# Fitting a minibinder to a PadR-family regulator

How can a small helical protein cover an oily surface while satisfying the polar groups scattered through it? This site on a PadR N-terminal domain-containing transcription regulator from Bacteroidota poses that problem, mixing aromatic rings and aliphatic side chains with amides that need hydrogen-bond partners. All structures and binding effects described here are computed, not measured.

Target sequence: MSTKNYETELLTAWEETYKKGQLSFWMLLSINSQSRYVEEIQDSIKELTNGYIDCEHQSIYRSLRKFHKLEIVDFELKPGQKGPDRKYYFLTKLGKKLLQEFTARNINIFYDKKIKNLLKEITS

Starting binder, 64 residues with three helices: SSPRAKKIVKFFKENGIYNPFQFFFALLLLLREGRKSGNAEKARKMAAELMKEYQKLMYGDDDD

Predicted structure:
Amino acid sequence: MSTKNYETELLTAWEETYKKGQLSFWMLLSINSQSRYVEEIQDSIKELTNGYIDCEHQSIYRSLRKFHKLEIVDFELKPGQKGPDRKYYFLTKLGKKLLQEFTARNINIFYDKKIKNLLKEITS
Amino acid sequence: SSPRAKKIVKFFKENGIYNPFQFFFALLLLLREGRKSGNAEKARKMAAELMKEYQKLMYGDDDD
Repeated sequence: MSTKNYETELLTAWEETYKKGQLSFWMLLSINSQSRYVEEIQDSIKELTNGYIDCEHQSIYRSLRKFHKLEIVDFELKPGQKGPDRKYYFLTKLGKKLLQEFTARNINIFYDKKIKNLLKEITS
Repeated sequence: SSPRAKKIVKFFKENGIYNPFQFFFALLLLLREGRKSGNAEKARKMAAELMKEYQKLMYGDDDD
């Protein structure tokens, strides 16, 4: 394995750490407007991030279990179109409130005109 | 190292975009803007440069 290949692997690992820091937000956002089962949550995160965050089912399930214990998410068993019933996850009232507060604290800065103009300038 | 990338990271920091979540979110928005404007490759290249500069700021080159 070459030195450049090893350095690329290290940089990729650092980037994956930052992607994991994003998972909670995108997961909760993916079920904010409708309930979803795990595969649909995975697909929604990928779509919302234009393919940049492609999480494994295990990571999503682990986060859902944690947030379920915290009463931030809940689920309902529904029949799938084919096969067994599936857990469809949704945000509780607490979950919606916390997502709104998180968005206000961490996301709303990106609606600032100076920030929006910079992002457009960088890409033009 | 890119002088433009250093200036952009400094500008983000000065405007309250400093924590790792916000920084990575900024990169996702940059990539989205590049796709919308037909400049996806330019956006990807700049995002990689910004990630590298941010990592230096947070975890390396303390005197930079």

Each trial alters the working design, the best binder so far, and is compared with it. Substitutions always belong to the binder.

## Helix 2 and the aromatic patch

Q: Does Phe25→Met/Met51→Ala/Tyr59→Glu favour binding or disfavour it?

A: It strongly disfavours predicted binding. Binder Phe25 starts among target Phe25, Trp26, Ile107 and Phe110. On helix 3, Met51 rests against target Tyr18, which Tyr59 only grazes. The variant cannot be placed reliably, and this trial alone cannot separate the substitutions.

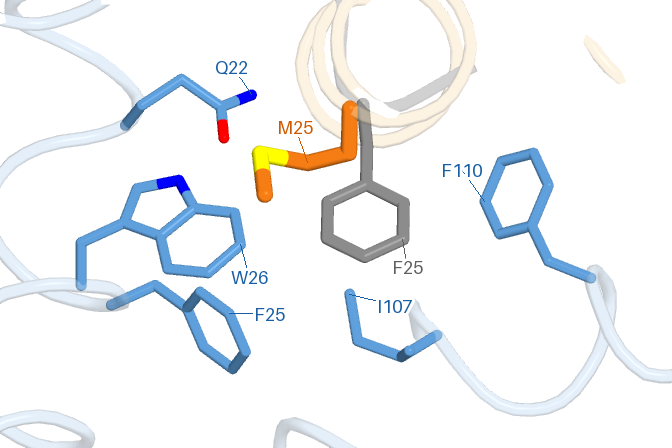
Phe25→Met is overlaid on the earlier pose, with the old side chain gray, the new one orange, and target Phe25, Trp26 and Phe110 blue. Only one of the repeated predictions is pictured each time, with dashes for its possible hydrogen bonds; only those that persist from model to model count as bonds in the text.

Q: What is the binding consequence of Phe25→Met alone?

A: Greatly reduced binding is predicted, again without a dependable pose. In the starting design, a flexible thioether apparently cannot stand in for a ring among the target's aromatics.

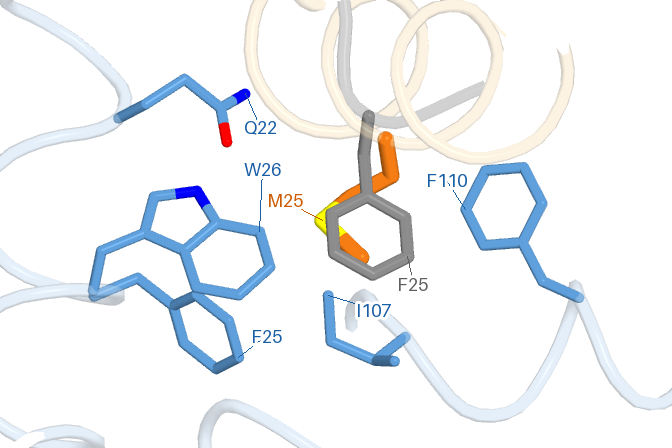
Phe25→Met is superimposed on the earlier pose beside target Phe25, Trp26, Ile107 and Phe110.

Q: Would Phe24→Ser/Phe25→Met/Arg32→Met outcompete the working design?

A: Yes, it is predicted to, and it becomes the working design. Binder Phe24 lies against target Tyr18, Lys19 and Gln22; serine keeps the Tyr18 contact and hydrogen-bonds to that glutamine. Met25 retains the ring's partners. Where Arg32 only brushes target Asn50, Met32 settles against target Thr49 and Tyr52.

Nearby, binder Gln22 gains a hydrogen bond to target Asn106, and the Leu31 backbone gains one to target Tyr52, although the Phe21 backbone loses its bond to target Gln22. Since Met25 fares badly alone, one or both companions presumably accommodate it.

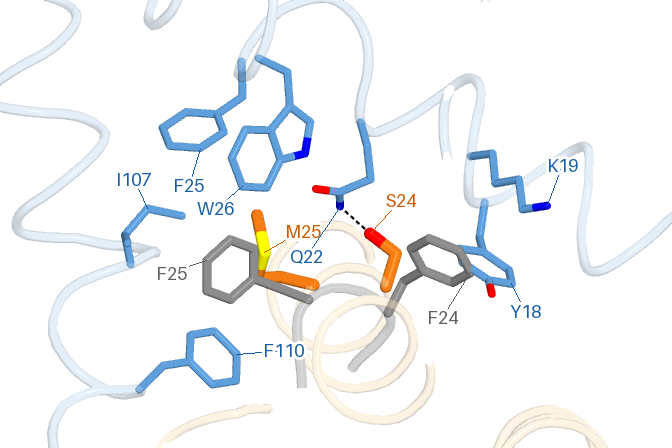
Phe24→Ser/Phe25→Met appears with target Tyr18, Gln22, Phe25, Trp26 and Phe110.

Q: Which better describes Phe21→Trp/Leu30→Phe/Met32→Leu: a stronger binder than the working design, or a weaker one?

A: A far weaker one in the prediction, with no trustworthy placement. Binder Phe21 normally nestles among target Gln22, Phe25, Phe102, Asn106 and Ile107, while Leu30 meets target Leu119, Ile122 and Thr123. Larger side chains may crowd these sites, or leucine may lack Met32's reach toward target Thr49 and Tyr52.

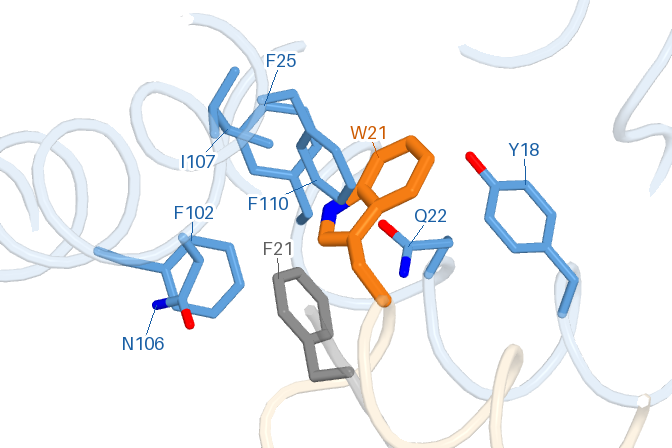
Phe21→Trp is shown among target Gln22, Phe25, Phe102, Asn106 and Ile107.

## Around the target's C-terminal region

Q: What's the likely effect of Phe12→Tyr/Gln22→Glu/Ala43→Tyr?

A: A large predicted loss in binding, leaving the pose uncertain. Helix 1's Phe12 touches target Leu118, binder Gln22 hydrogen-bonds to target Asn106, and helix 3's Ala43 skims target Thr123. The variant adds a hydroxyl, a charge and bulk at these respective spots; any could be responsible.

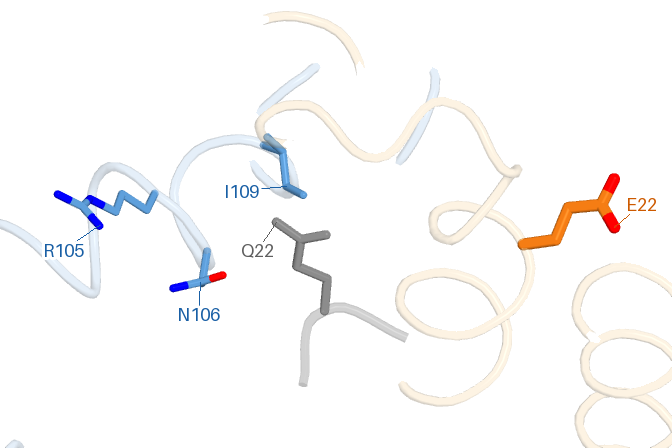
Gln22→Glu is overlaid on the earlier pose near target Arg105, Asn106 and Ile109.

Q: Does Leu28→Ala/Leu30→Ile/Glu33→Lys favour binding or disfavour it?

A: It heavily disfavours modelled binding, and no reliable complex emerges. Along helix 2, alanine shortens a side chain that reaches target Gln22, Trp26 and Tyr52. Isoleucine changes the branching against target Leu119, Ile122 and Thr123, and lysine reverses the charge beside target Lys120. Poorer packing and repulsion are both plausible.

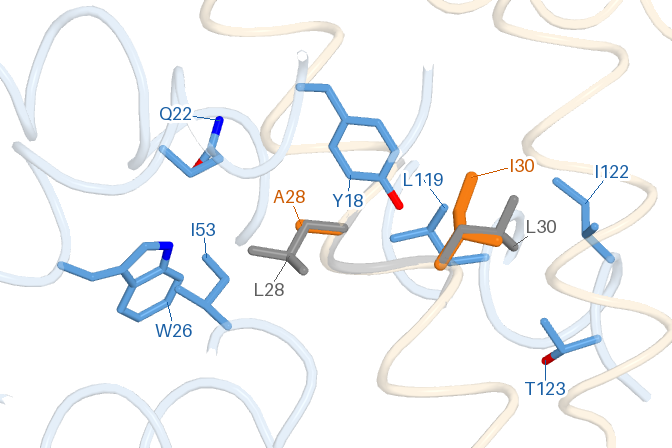
Leu28→Ala/Leu30→Ile is superimposed on the earlier pose with target Trp26, Leu119, Ile122 and Thr123.

Q: How would you summarise the binding consequence of Ala43→Met?

A: Sharply reduced binding is predicted. Methionine reaches target Ile122 and Thr123, but binder Leu30 loses touch with that threonine, and Glu33 with target Lys120. The added bulk seems to make its contacts at its neighbours' expense.

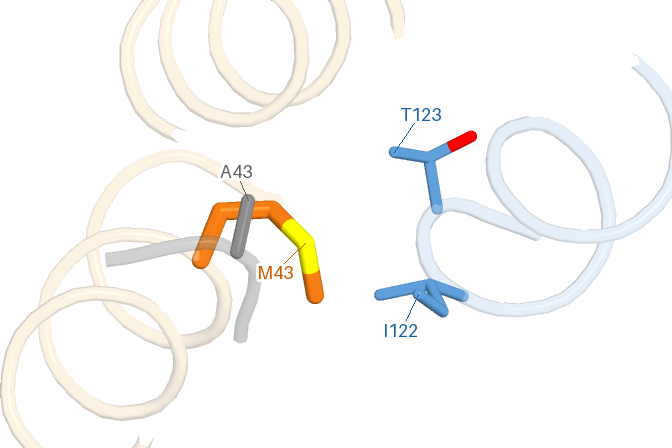
Ala43→Met is shown beside target Ile122 and Thr123.

Q: Would Ala43→His outcompete the working design?

A: No, it is predicted to lose by a wide margin. Histidine contacts target Thr123, but binder Leu30 parts from target Leu119 and Thr123, and binder Asn39 loses its hydrogen bond to that threonine's backbone. Similar results from such different side chains suggest that size is the problem.

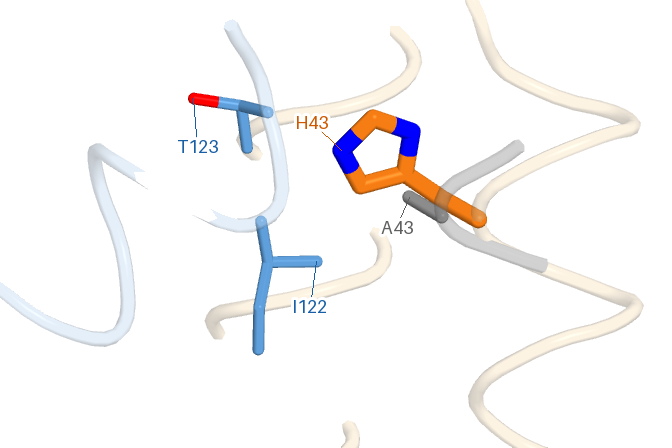
Ala43→His appears next to target Ile122 and Thr123.

Q: Is Gly34→Leu/Arg35→Met/Lys42→Pro a stronger binder than the working design, or a weaker one?

A: A much weaker one, as modelled, with no well-defined pose. Methionine cannot reproduce Arg35's hydrogen bonds to target Tyr52 and the Asn50 backbone. Proline cannot replace Lys42's bond to the target Ser124 backbone and may distort helix 3. Leucine also adds bulk near target Thr123, so the cause remains unresolved.

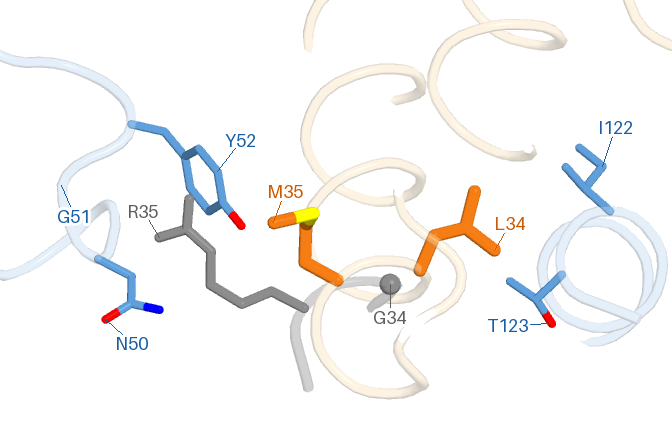
Gly34→Leu/Arg35→Met is shown with target Asn50, Tyr52, Ile122 and Thr123.

Q: What's the likely effect of Ile8→Tyr?

A: No real change is predicted, so Ile8 stays. Either side chain on helix 1 covers target Leu118 and Ile122, suggesting room for different hydrophobic shapes. Binder Phe12 picks up target Leu119 while Phe11 releases target Ile115.

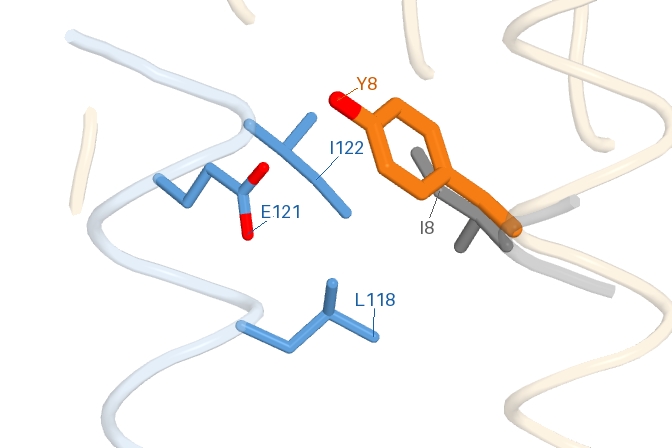
Ile8→Tyr appears beside target Leu118, Glu121 and Ile122.

## The hydrogen-bonding positions

Q: Does Leu31→Ile favour binding or disfavour it?

A: It disfavours predicted binding. Both isomers touch target Tyr52, but with isoleucine the binder's backbone hydrogen bond to that tyrosine disappears. Branching next to the backbone may disturb the local geometry of helix 2.

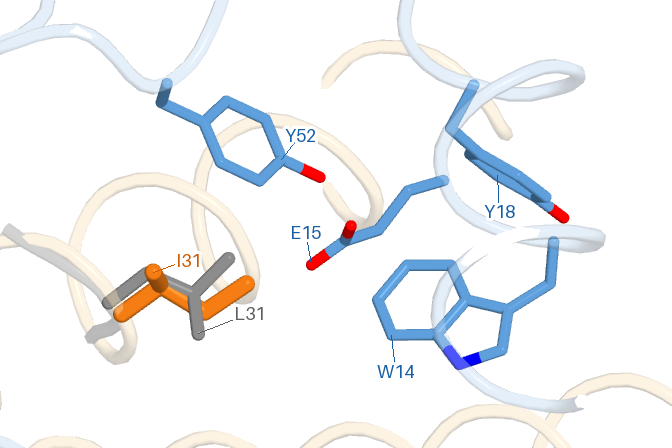
Leu31→Ile is shown with target Trp14, Glu15, Tyr18 and Tyr52.

Q: What does Asn15→Gln mean for binding?

A: Predicted binding is essentially unaltered, and Asn15 stays. The longer amide on helix 1 still hydrogen-bonds to target Lys114 and touches target Ile115, perhaps because the flexible lysine can adjust.

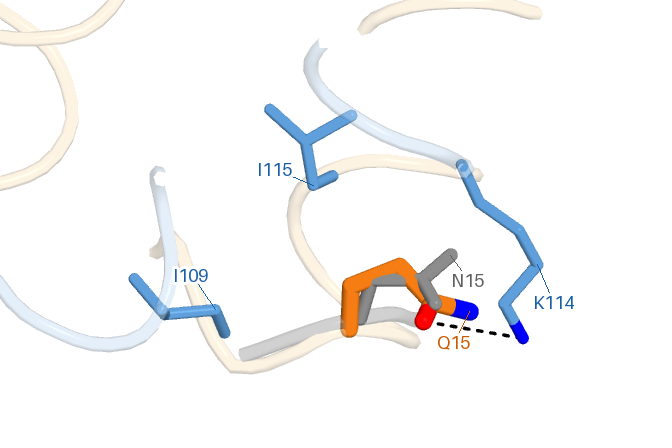
Asn15→Gln appears near target Ile109, Lys114 and Ile115.

Q: Would Gln22→Met outcompete the working design?

A: No, it is expected to lose badly, and its placement is unreliable. Binder Gln22 lies against target Asn106 and Ile109 and hydrogen-bonds to the asparagine. Methionine is similar in size but lacks the amide, suggesting that the polar pairing matters.

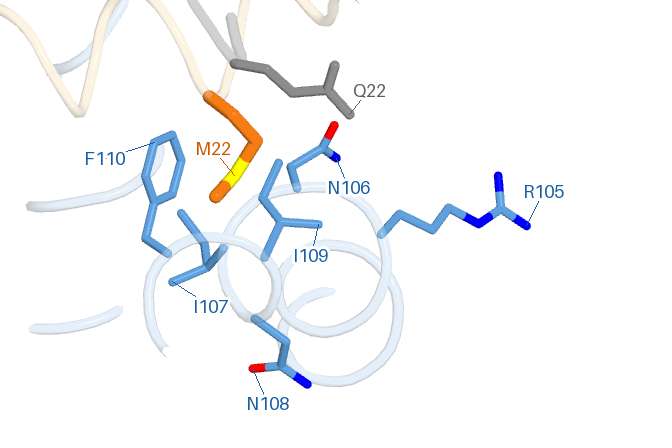
Gln22→Met is overlaid on the earlier pose beside target Arg105, Asn106, Ile109 and Phe110.

Q: Is Leu31→Lys a stronger binder than the working design, or a weaker one?

A: A stronger one in the prediction, and Lys31 is carried forward. It preserves both the packing and the backbone hydrogen bond with target Tyr52, while binder Phe21 gains contact with target Gly21. Like leucine, lysine is unbranched near the backbone, which may preserve the geometry, but the nearly unchanged contacts do not fully explain the gain.

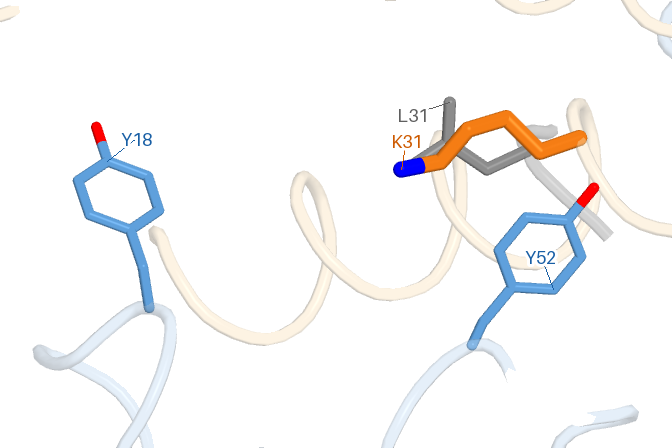
Leu31→Lys is shown with target Tyr18 and Tyr52.

## Helix 3 and the central hydrophobic surface

Q: What's the likely effect of Ala48→Asp?

A: No real change in computed binding, so Ala48 remains. Neither residue makes lasting contact with the target from this helix 3 position, which probably explains why a charge is tolerated.

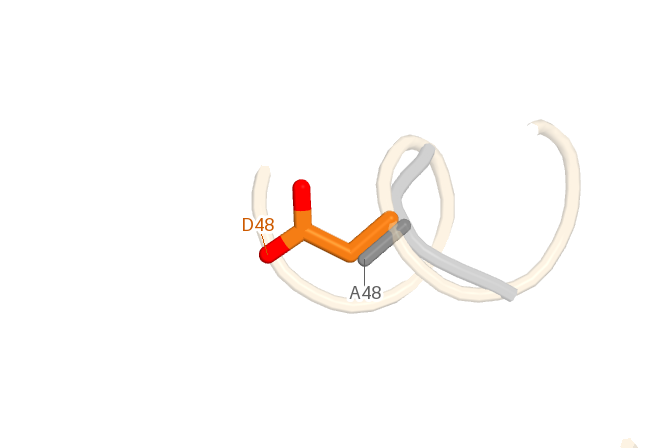
Ala48→Asp is shown with no target residue near enough to draw.

Q: Does Ala26→Glu/Tyr54→Arg/Gln55→Arg favour binding or disfavour it?

A: It strongly disfavours predicted binding and yields no convincing pose. Helix 2's Ala26 sits against target Phe110, where a carboxylate could be costly to bury. The arginines replace Tyr54, which leans on target Tyr18, and Gln55, which scarcely reaches it. Any of these new charges could contribute.

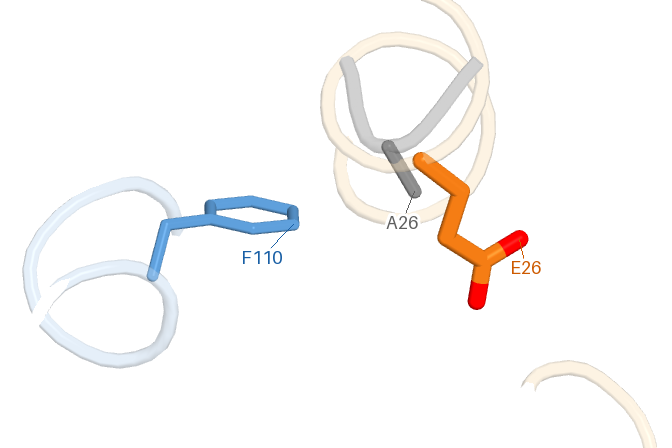
Ala26→Glu is superimposed on the earlier pose beside target Phe110.

## The whole interface

The best design carries Phe24→Ser/Phe25→Met/Leu31→Lys/Arg32→Met. Its interface is confidently modelled, and it is predicted to bind far better than the starting binder.

Final sequence: SSPRAKKIVKFFKENGIYNPFQFSMALLLLKMEGRKSGNAEKARKMAAELMKEYQKLMYGDDDD

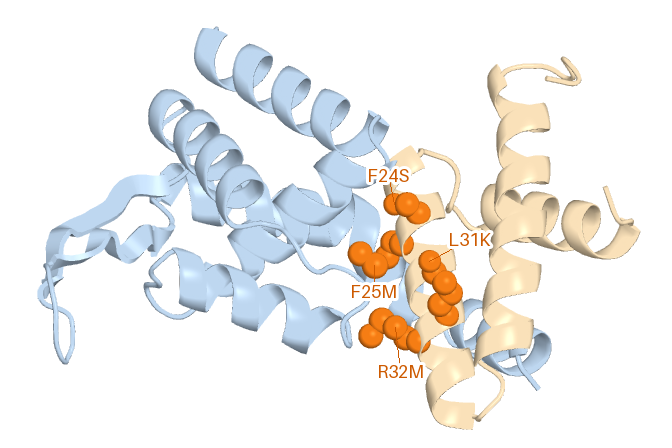
The final complex shows the target in pale blue, the binder in pale orange and the substituted side chains as orange spheres.

The predictions favour an interface carried by binder helix 2, with Phe21, Ala26, Leu28 and Leu30 supplying hydrophobic contact, although those positions are changed only in combinations. They favour an amide at 22 facing target Asn106, and lysine over leucine at 31 beside target Tyr52. Met25 is favoured in the company of small, polar Ser24 and hydrophobic Met32, but not alone. Helix 1 tolerates tyrosine at 8 or a longer amide at 15.

They argue against bulk at 43, branching next to the backbone at 31 and removing the amide at 22. More tentatively, they favour keeping the hydrogen bonds of binder Arg35 and Lys42, and keeping charge away from target Phe110.